Side-chain changes in a minibinder against bacterial acyl carrier protein

The target was a bacterial acyl carrier protein, with this sequence: MTREEIIQKVNSTLAEEFEVDESKISPEGAIKDVLSLDSLSLVDLVAVVNYTFKIKIPTEDLRKIETFNDLYDYIEQHAK

The starting binder was an 89-residue miniprotein, with this sequence: SPEEVEENRQFAKLTAERFRVQIQRYHRVRRKVRQGHLYSGEELEELKRKFRKLARKLIMLIHLFYQRVPPDDIDLIRLLEEYVEEFMQ

The predicted pose of the binder on its target:
């Protein structure tokens, strides 16, 4: 997938899953703040990404993903 | 490493806990959809949307659980399987 395809797929999928306006999702936005995540609902994010992109995110990598841009970069590097 | 295995096991436990909590929500919404005659057409379509979304979320959580659970943690696997039976009812 191209980076633009990843961005569009991530934004539409997460907006639907977390019931947020897709316009609130921007590359510089903090994922936890925009999606209103707590420790349990963070599990939902990981589940959606793993299922959608077939990517296994180790816990150590998850700690490094803070913004949507970080997530796009991660998926671009690990998606096949 | 033993540290990675334990972290994955703890994440699988959180995933099973999230799954269990969401099952209750799923069945509440399913019951409302089955009582659809009590709702306007717009309300019923929104309930059906929520129902399908919760079902997809539960399936995604099952996938994540098996990705993380140590294959020899039979008790944790059995626990998730009991919750899956509840979801499928």
């Amino acid at each position: 997938m191209t980076r633009e395809e990843i961005i569009q797929k991530v934004n539409s999928t997460l907006a639907e899953e977390f019931e947020v306006d897709e316009s609130k999702i921007s590359p510089e936005g903090a994922i936890k703040d925009v999606l209103s995540l707590d420790s349990l609902s963070l599990v939902d994010l990981v589940a959606v990404v793993n299922y959608t992109f077939k990517i296994k995110i180790p816990t150590e990598d998850l700690r490094k993903i803070e913004t949507f841009n970080d997530l796009y970069d991660y998926i671009e590097q690990h998606a096949k | 490493s033993p540290e990675e295995v334990e972290e994955n096991r703890q994440f699988a436990k959180l995933t099973a806990e999230r799954f269990r909590v969401q099952i209750q929500r799923y069945h509440r919404v399913r019951r409302k959809v089955r009582q659809g005659h009590l709702y306007s057409g717009e309300e019923l379509e929104e309930l059906k949307r929520k129902f399908r979304k919760l079902a997809r979320k539960l399936i995604m959580l099952i996938h994540l659980f098996y990705q993380r659970v140590p294959p020899d943690d039979i008790d944790l696997i059995r626990l998730l399987e009991e919750y899956v039976e509840e979801f499928m009812q």

The site was largely helical. On the target, Glu16, Glu17, Glu19 and Asp44 formed an acidic region beside a nonpolar stretch made of Leu40, Val43, Val46, Ala47, Val48 and Tyr51. The binder laid its first two helices across this surface. Every structure and binding effect you will meet here was computed, and none was measured.

1. We start with p.Lys57Asn, in the binder's second helix, where the lysine had formed salt bridges with target Glu17 and Asp44. In this binder, the change was predicted to boost binding, and the design became the current lead. Asn57 gave up the bridges and hydrogen-bonded to Asp44. Perhaps stripping water from a charge at this spot had cost more than the bridges repaid.

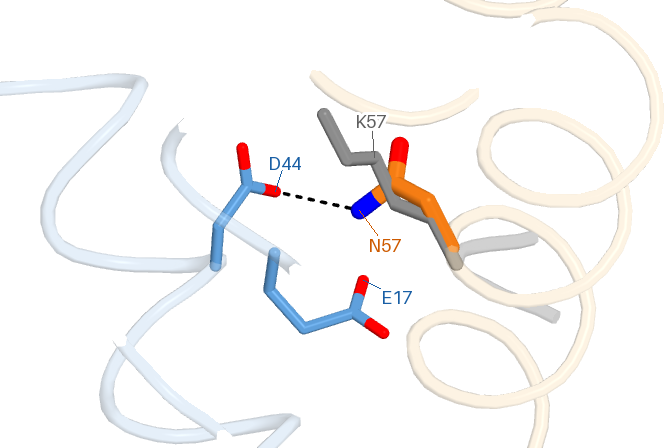
The p.Lys57Asn change, with the old side chain in gray, the new one in orange, and target Glu17 and Asp44 in blue. Only one of the repeated predictions is pictured each time, with dashes for its possible hydrogen bonds; only those that persist from model to model count as bonds in the text.

2. The next design paired p.Leu64Ile with p.Gln67Asn, further along that helix. Leu64 had rested on target Val46 and Ala47, while Gln67 had hydrogen-bonded to target Asn50 and leaned on Lys56. Grafting the pair onto the current lead loosened its predicted grip. All those contacts survived, and Ile64 also reached Asn50, so the contacts did not explain the loss, and neither change could be singled out.

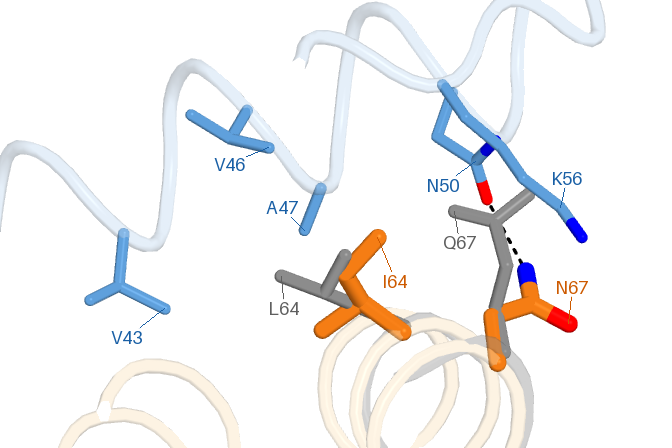
The p.Leu64Ile and p.Gln67Asn changes beside target Val46, Ala47, Asn50 and Lys56.

3. Now take p.Arg18Ser with p.Met60Tyr. From the first helix, Arg18 had lain against target Leu40, Ser41 and Asp44, forming a salt bridge with the last. From the second, Met60 had covered target Ala47, Val48 and Tyr51. This pair was flagged in the prediction as probably far looser than the current lead. Tyr60 kept the same neighbors, but Ser18 offered only a hydrogen bond to Asp44, and binder Gln22 replaced Asn57 as a partner of that aspartate. Lost charge or added bulk could each have contributed.

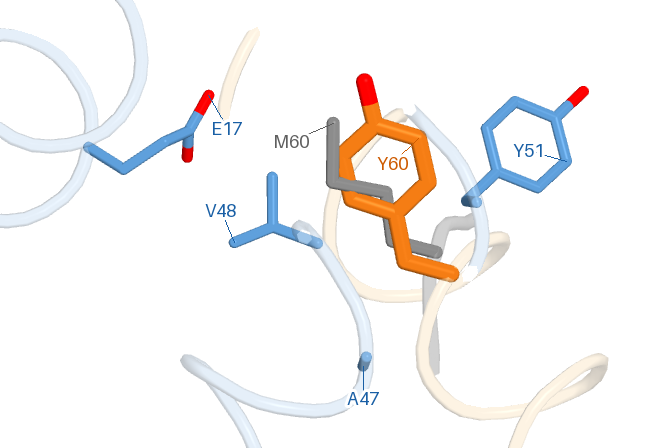
The p.Met60Tyr change among target Glu17, Ala47, Val48 and Tyr51.

4. As for p.Arg49Glu, which replaced a second-helix arginine that had paired with target Glu19, the binder ended up with worse predicted binding than the current lead. Glu49 sat near target Glu16, and binder Lys53 also lost its salt bridge to Glu19. The likely trouble was a negative charge facing an already acidic patch.

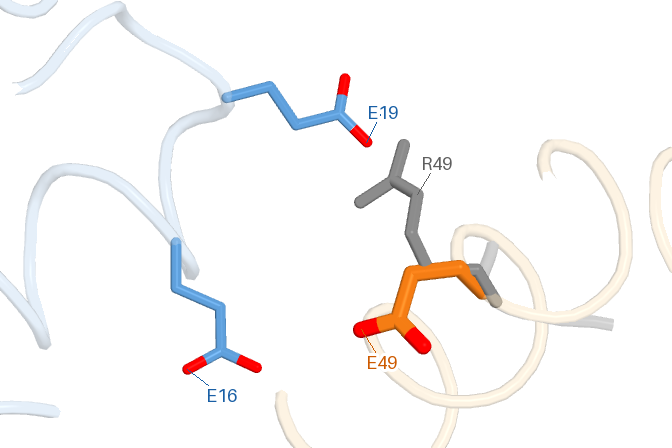
The p.Arg49Glu change near target Glu16 and Glu19.

5. Then came p.Arg18Asn with p.His63Leu. Arg18 had spanned target Leu40, Ser41 and Asp44, and His63, in the second helix, had touched target Tyr51. In this binder, the combination was predicted to reduce binding sharply. Leu63 still met Tyr51, and Asn18 hydrogen-bonded to Asp44 and the backbone of Leu40. Neutral hydrogen bonds may have been a poor exchange for the salt bridge, though this design could not separate the two changes.

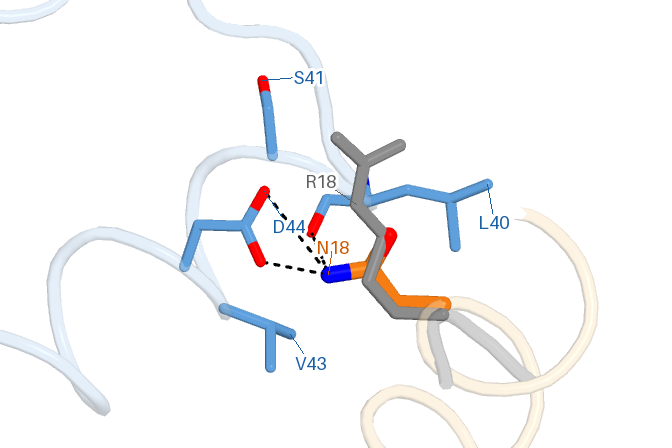
The p.Arg18Asn change with target Leu40, Ser41, Val43 and Asp44.

6. A single change, p.Arg18Thr, put a short, branched side chain where arginine had paired with target Asp44. Grafting it onto the current lead greatly loosened the modelled grip. Thr18 only grazed target Leu40, Val43 and Asp44. Contacts shifted further away too, with binder Arg25 replacing Arg49 in a salt bridge to target Glu19. Threonine seemed to lack both the reach and the charge for this position.

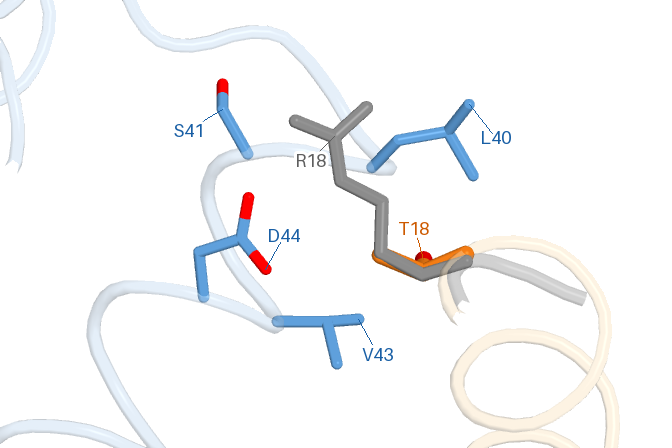
The p.Arg18Thr change facing target Leu40, Ser41, Val43 and Asp44.

7. Consider p.His63Phe, which exchanged the ring lying against target Tyr51 for another ring. The prediction flagged it as probably indistinguishable from the current lead, which stayed in place. Phe63 lay against Tyr51 as well, suggesting that this contact did not depend on histidine's polar nitrogens.

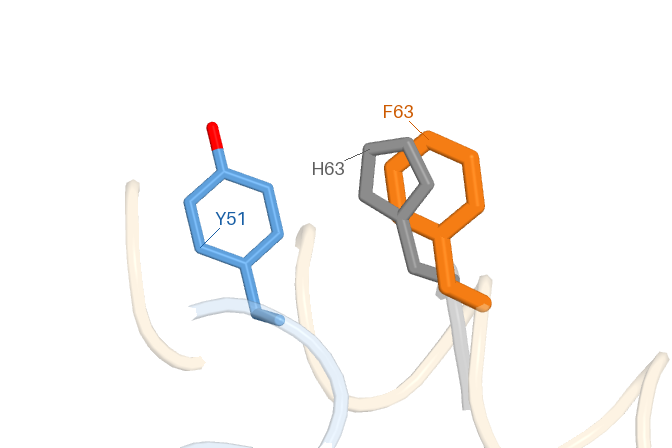
The p.His63Phe change next to target Tyr51.

8. As for p.Arg18Met, it placed a long, uncharged chain where arginine had run past target Leu40 and Ser41 to Asp44, and predicted binding ended up far worse than the current lead's. The binder could not be placed on the target reliably, so there were no new contacts to interpret. One cautious inference was that length without charge was insufficient here.

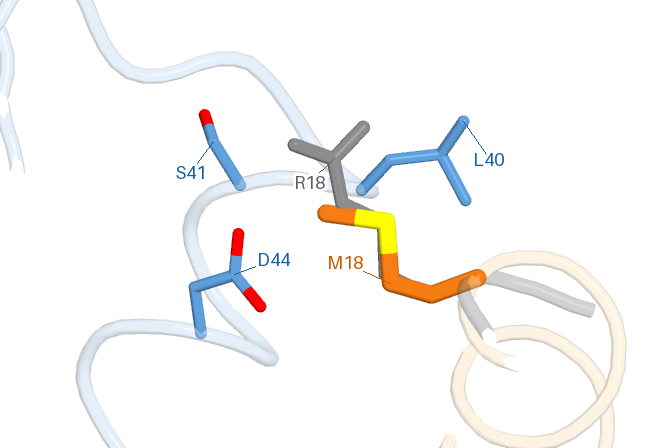
The p.Arg18Met change with target Leu40, Ser41 and Asp44.

9. With p.Met60Val we returned to the methionine covering target Ala47, Val48 and Tyr51. In this binder, the change reduced computed binding by a wide margin. Val60 touched Ala47 and Tyr51 but no longer reached Val48. At target Asp44, binder Arg18 lost its packing and Asn57 its hydrogen bond. The shorter, branched side chain probably filled the nonpolar patch poorly and unsettled its surroundings.

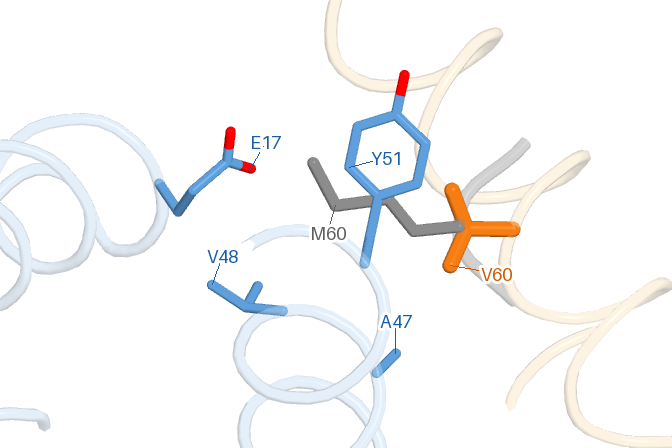
The p.Met60Val change among target Glu17, Ala47, Val48 and Tyr51.

10. Two neighbors in the first helix changed together in p.Glu17Met and p.Arg18Tyr. The binder's Glu17 had just brushed target Leu40, while Arg18 had held its salt bridge to target Asp44. Grafting both onto the current lead was predicted to loosen its grip severely. Met17 found no lasting partner. Tyr18 covered Leu40, Ser41 and Asp44 much as arginine had, but with a hydrogen bond in place of the bridge, and binder Arg49 let go of target Glu19. The missing charge was a plausible cause, although the two changes were not separated.

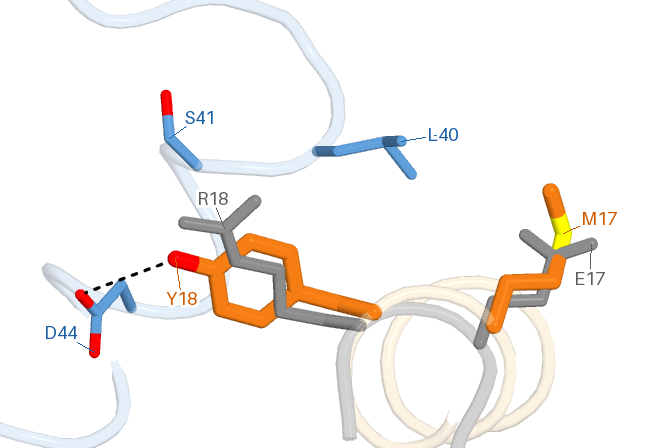
The p.Arg18Tyr and p.Glu17Met changes beside target Leu40, Ser41 and Asp44.

11. What about p.Arg18Lys, which put another positive residue where arginine had met target Leu40, Ser41 and Asp44? It was flagged as probably looser than the current lead, though the predicted loss was smaller than with threonine or methionine. Lys18 kept the salt bridge and the Leu40 contact but missed Ser41, and binder Asn57 turned from Asp44 to target Glu17. Charge apparently did part of the job, and arginine's longer reach and broad, flat tip may have done the rest.

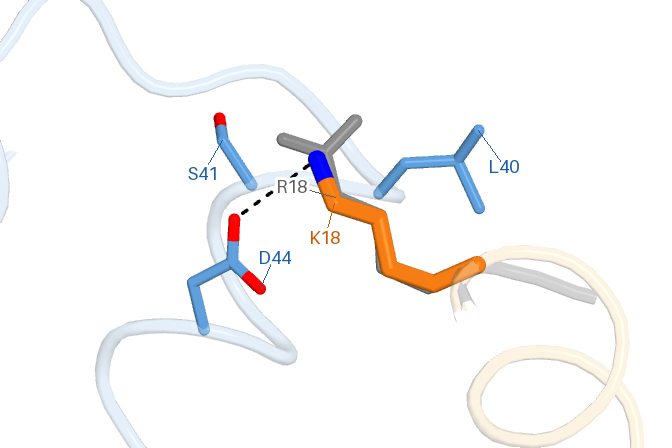
The p.Arg18Lys change facing target Leu40, Ser41 and Asp44.

12. As for p.Met60Arg, which replaced the side chain resting on target Ala47, Val48 and Tyr51, the binder was expected to bind far worse than the current lead. No trustworthy arrangement of the complex emerged. Presumably a charged group was hard to accommodate on that nonpolar patch, even on an acidic target.

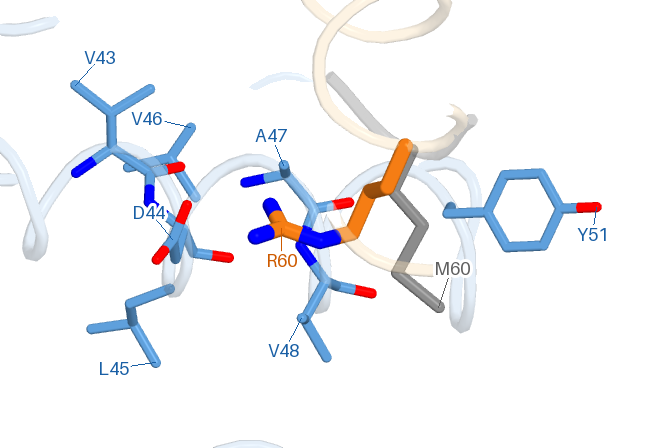
The p.Met60Arg variant laid onto the earlier design's pose, with target residues including Asp44, Ala47, Val48 and Tyr51.

13. Next, p.Asn57Met replaced the asparagine that had hydrogen-bonded to target Asp44. In this binder, the change boosted predicted binding, and the design became the current lead. Met57 nestled against Asp44 and target Val48. Around it, binder Arg18 gained contact with target Val43, binder Gln22 hydrogen-bonded to Asp44, and binder Leu61 reached target Ala47. The order of lysine, asparagine and methionine suggested that this position rewarded nonpolar packing over charge, provided that neighbors met the aspartate's polar needs.

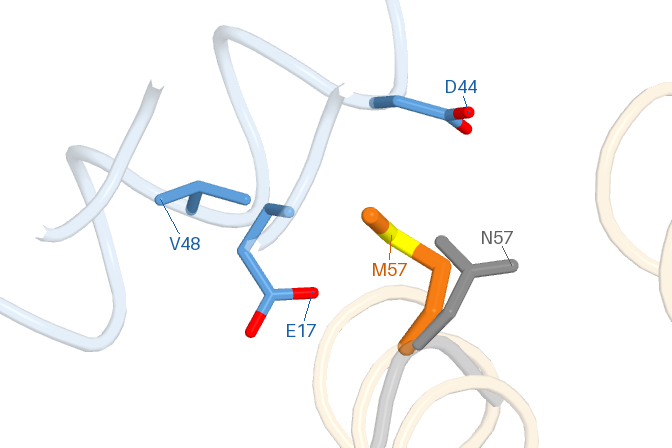
The p.Asn57Met change with target Glu17, Asp44 and Val48.

14. Another design combined p.Ile59Gly and p.Met60Ala in the second helix. Ile59 had made no consistent contact with the target, whereas Met60 had covered its Ala47, Val48 and Tyr51. Grafting these onto the current lead left the computed grip much looser. Gly59 stayed out of contact, Ala60 reached only Tyr51, and binder Glu17, Leu61 and His63 lost their packing on the target. Alanine probably left a gap, and glycine may have destabilized the helix, but their shares were unknown.

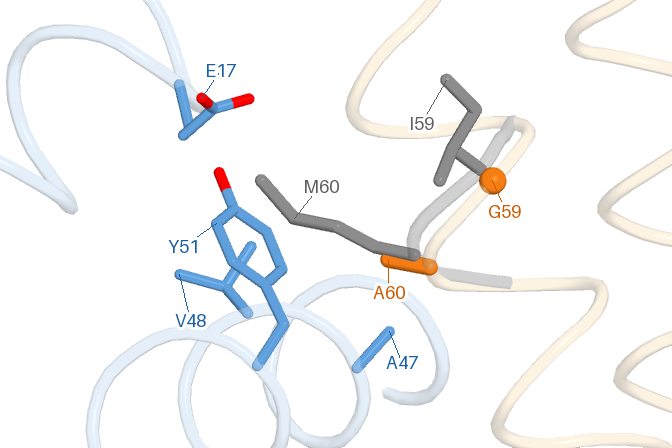
The p.Met60Ala and p.Ile59Gly changes with target Glu17, Ala47, Val48 and Tyr51.

15. Here p.Arg18Thr appeared again, now alongside Met57, where arginine had touched target Leu40, Ser41 and Val43 and bridged to Asp44. The prediction flagged it as probably looser than the current lead, a clear loss but smaller than before. Thr18 settled against Leu40 and Val43, and binder Leu14 also reached Val43. Better packing in this background may have cushioned the loss of the salt bridge.

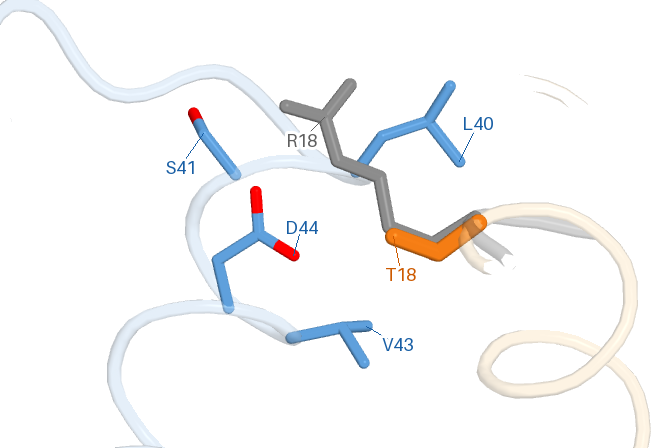
The p.Arg18Thr change beside target Leu40, Ser41, Val43 and Asp44.

16. Now take p.Lys53Arg with p.His63Ile, both in the second helix. Lys53 had hydrogen-bonded to the backbone of target Glu16, lain along Glu17 and Glu19, and formed a salt bridge with Glu19. His63 had touched target Tyr51. As for this pair, the binder ended up with better predicted binding and became the current lead. Arg53 and Ile63 kept the same partners, while binder Leu61 lost target Ala47, so the contacts offered no explanation. Arginine might have suited the acidic patch better, or isoleucine the tyrosine ring, but neither was tried alone.

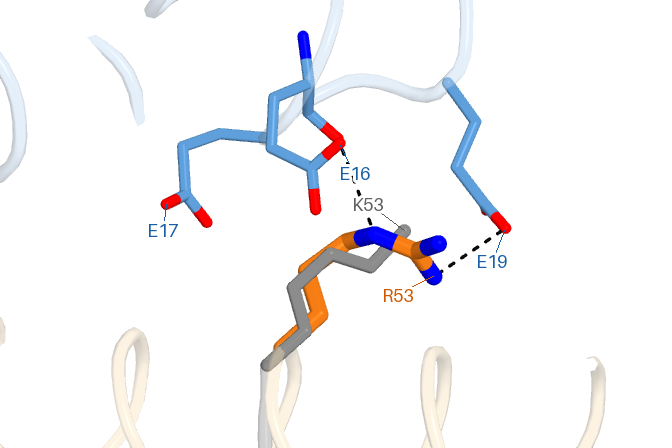
The p.Lys53Arg change near target Glu16, Glu17 and Glu19.

That last design was the best overall. It differed from the start by p.Lys53Arg, p.Lys57Met and p.His63Ile, ranked far above it in predicted binding, and had a confidently modelled interface.

Its sequence was: SPEEVEENRQFAKLTAERFRVQIQRYHRVRRKVRQGHLYSGEELEELKRKFRRLARMLIMLIILFYQRVPPDDIDLIRLLEEYVEEFMQ

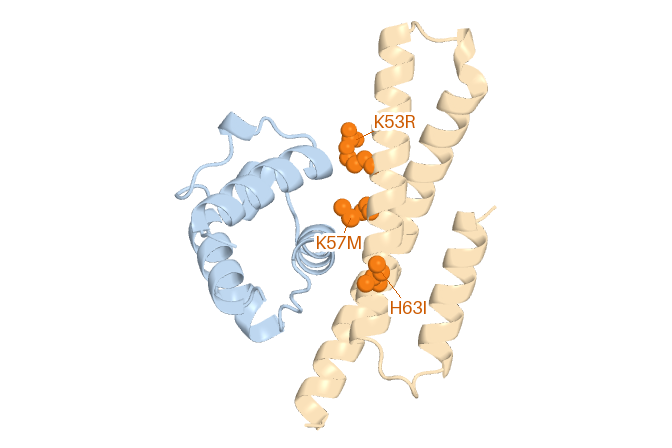
The whole final complex, with the target in pale blue, the binder in pale orange, and side chains that differ from the start as orange spheres.

So what did this target want from a binder? The predictions favored arginine at binder position 18, long enough to lie across target Leu40, Ser41 and Val43 while pairing with Asp44. They favored methionine at binder positions 57 and 60, where flexible, nonpolar chains met around target Val48. Facing target Glu16, Glu17 and Glu19, they favored positive charge, which binder Arg53 and Arg56 supplied in the best design. Binder position 63 seemed more forgiving, with histidine, phenylalanine or isoleucine against target Tyr51. Binder Phe11, Leu14, Thr15 and Arg68 also lined the interface, but were never varied.

The predictions argued against replacing binder Arg18, even with lysine, against a short or charged residue at position 60, against an acid at position 49, and against the joint swap of Leu64 and Gln67 for isoleucine and asparagine. Nor did they reward every salt bridge, since lysine ranked below both neutral residues at position 57. On this acidic protein they favored positive charge at particular spots, with nonpolar packing in between.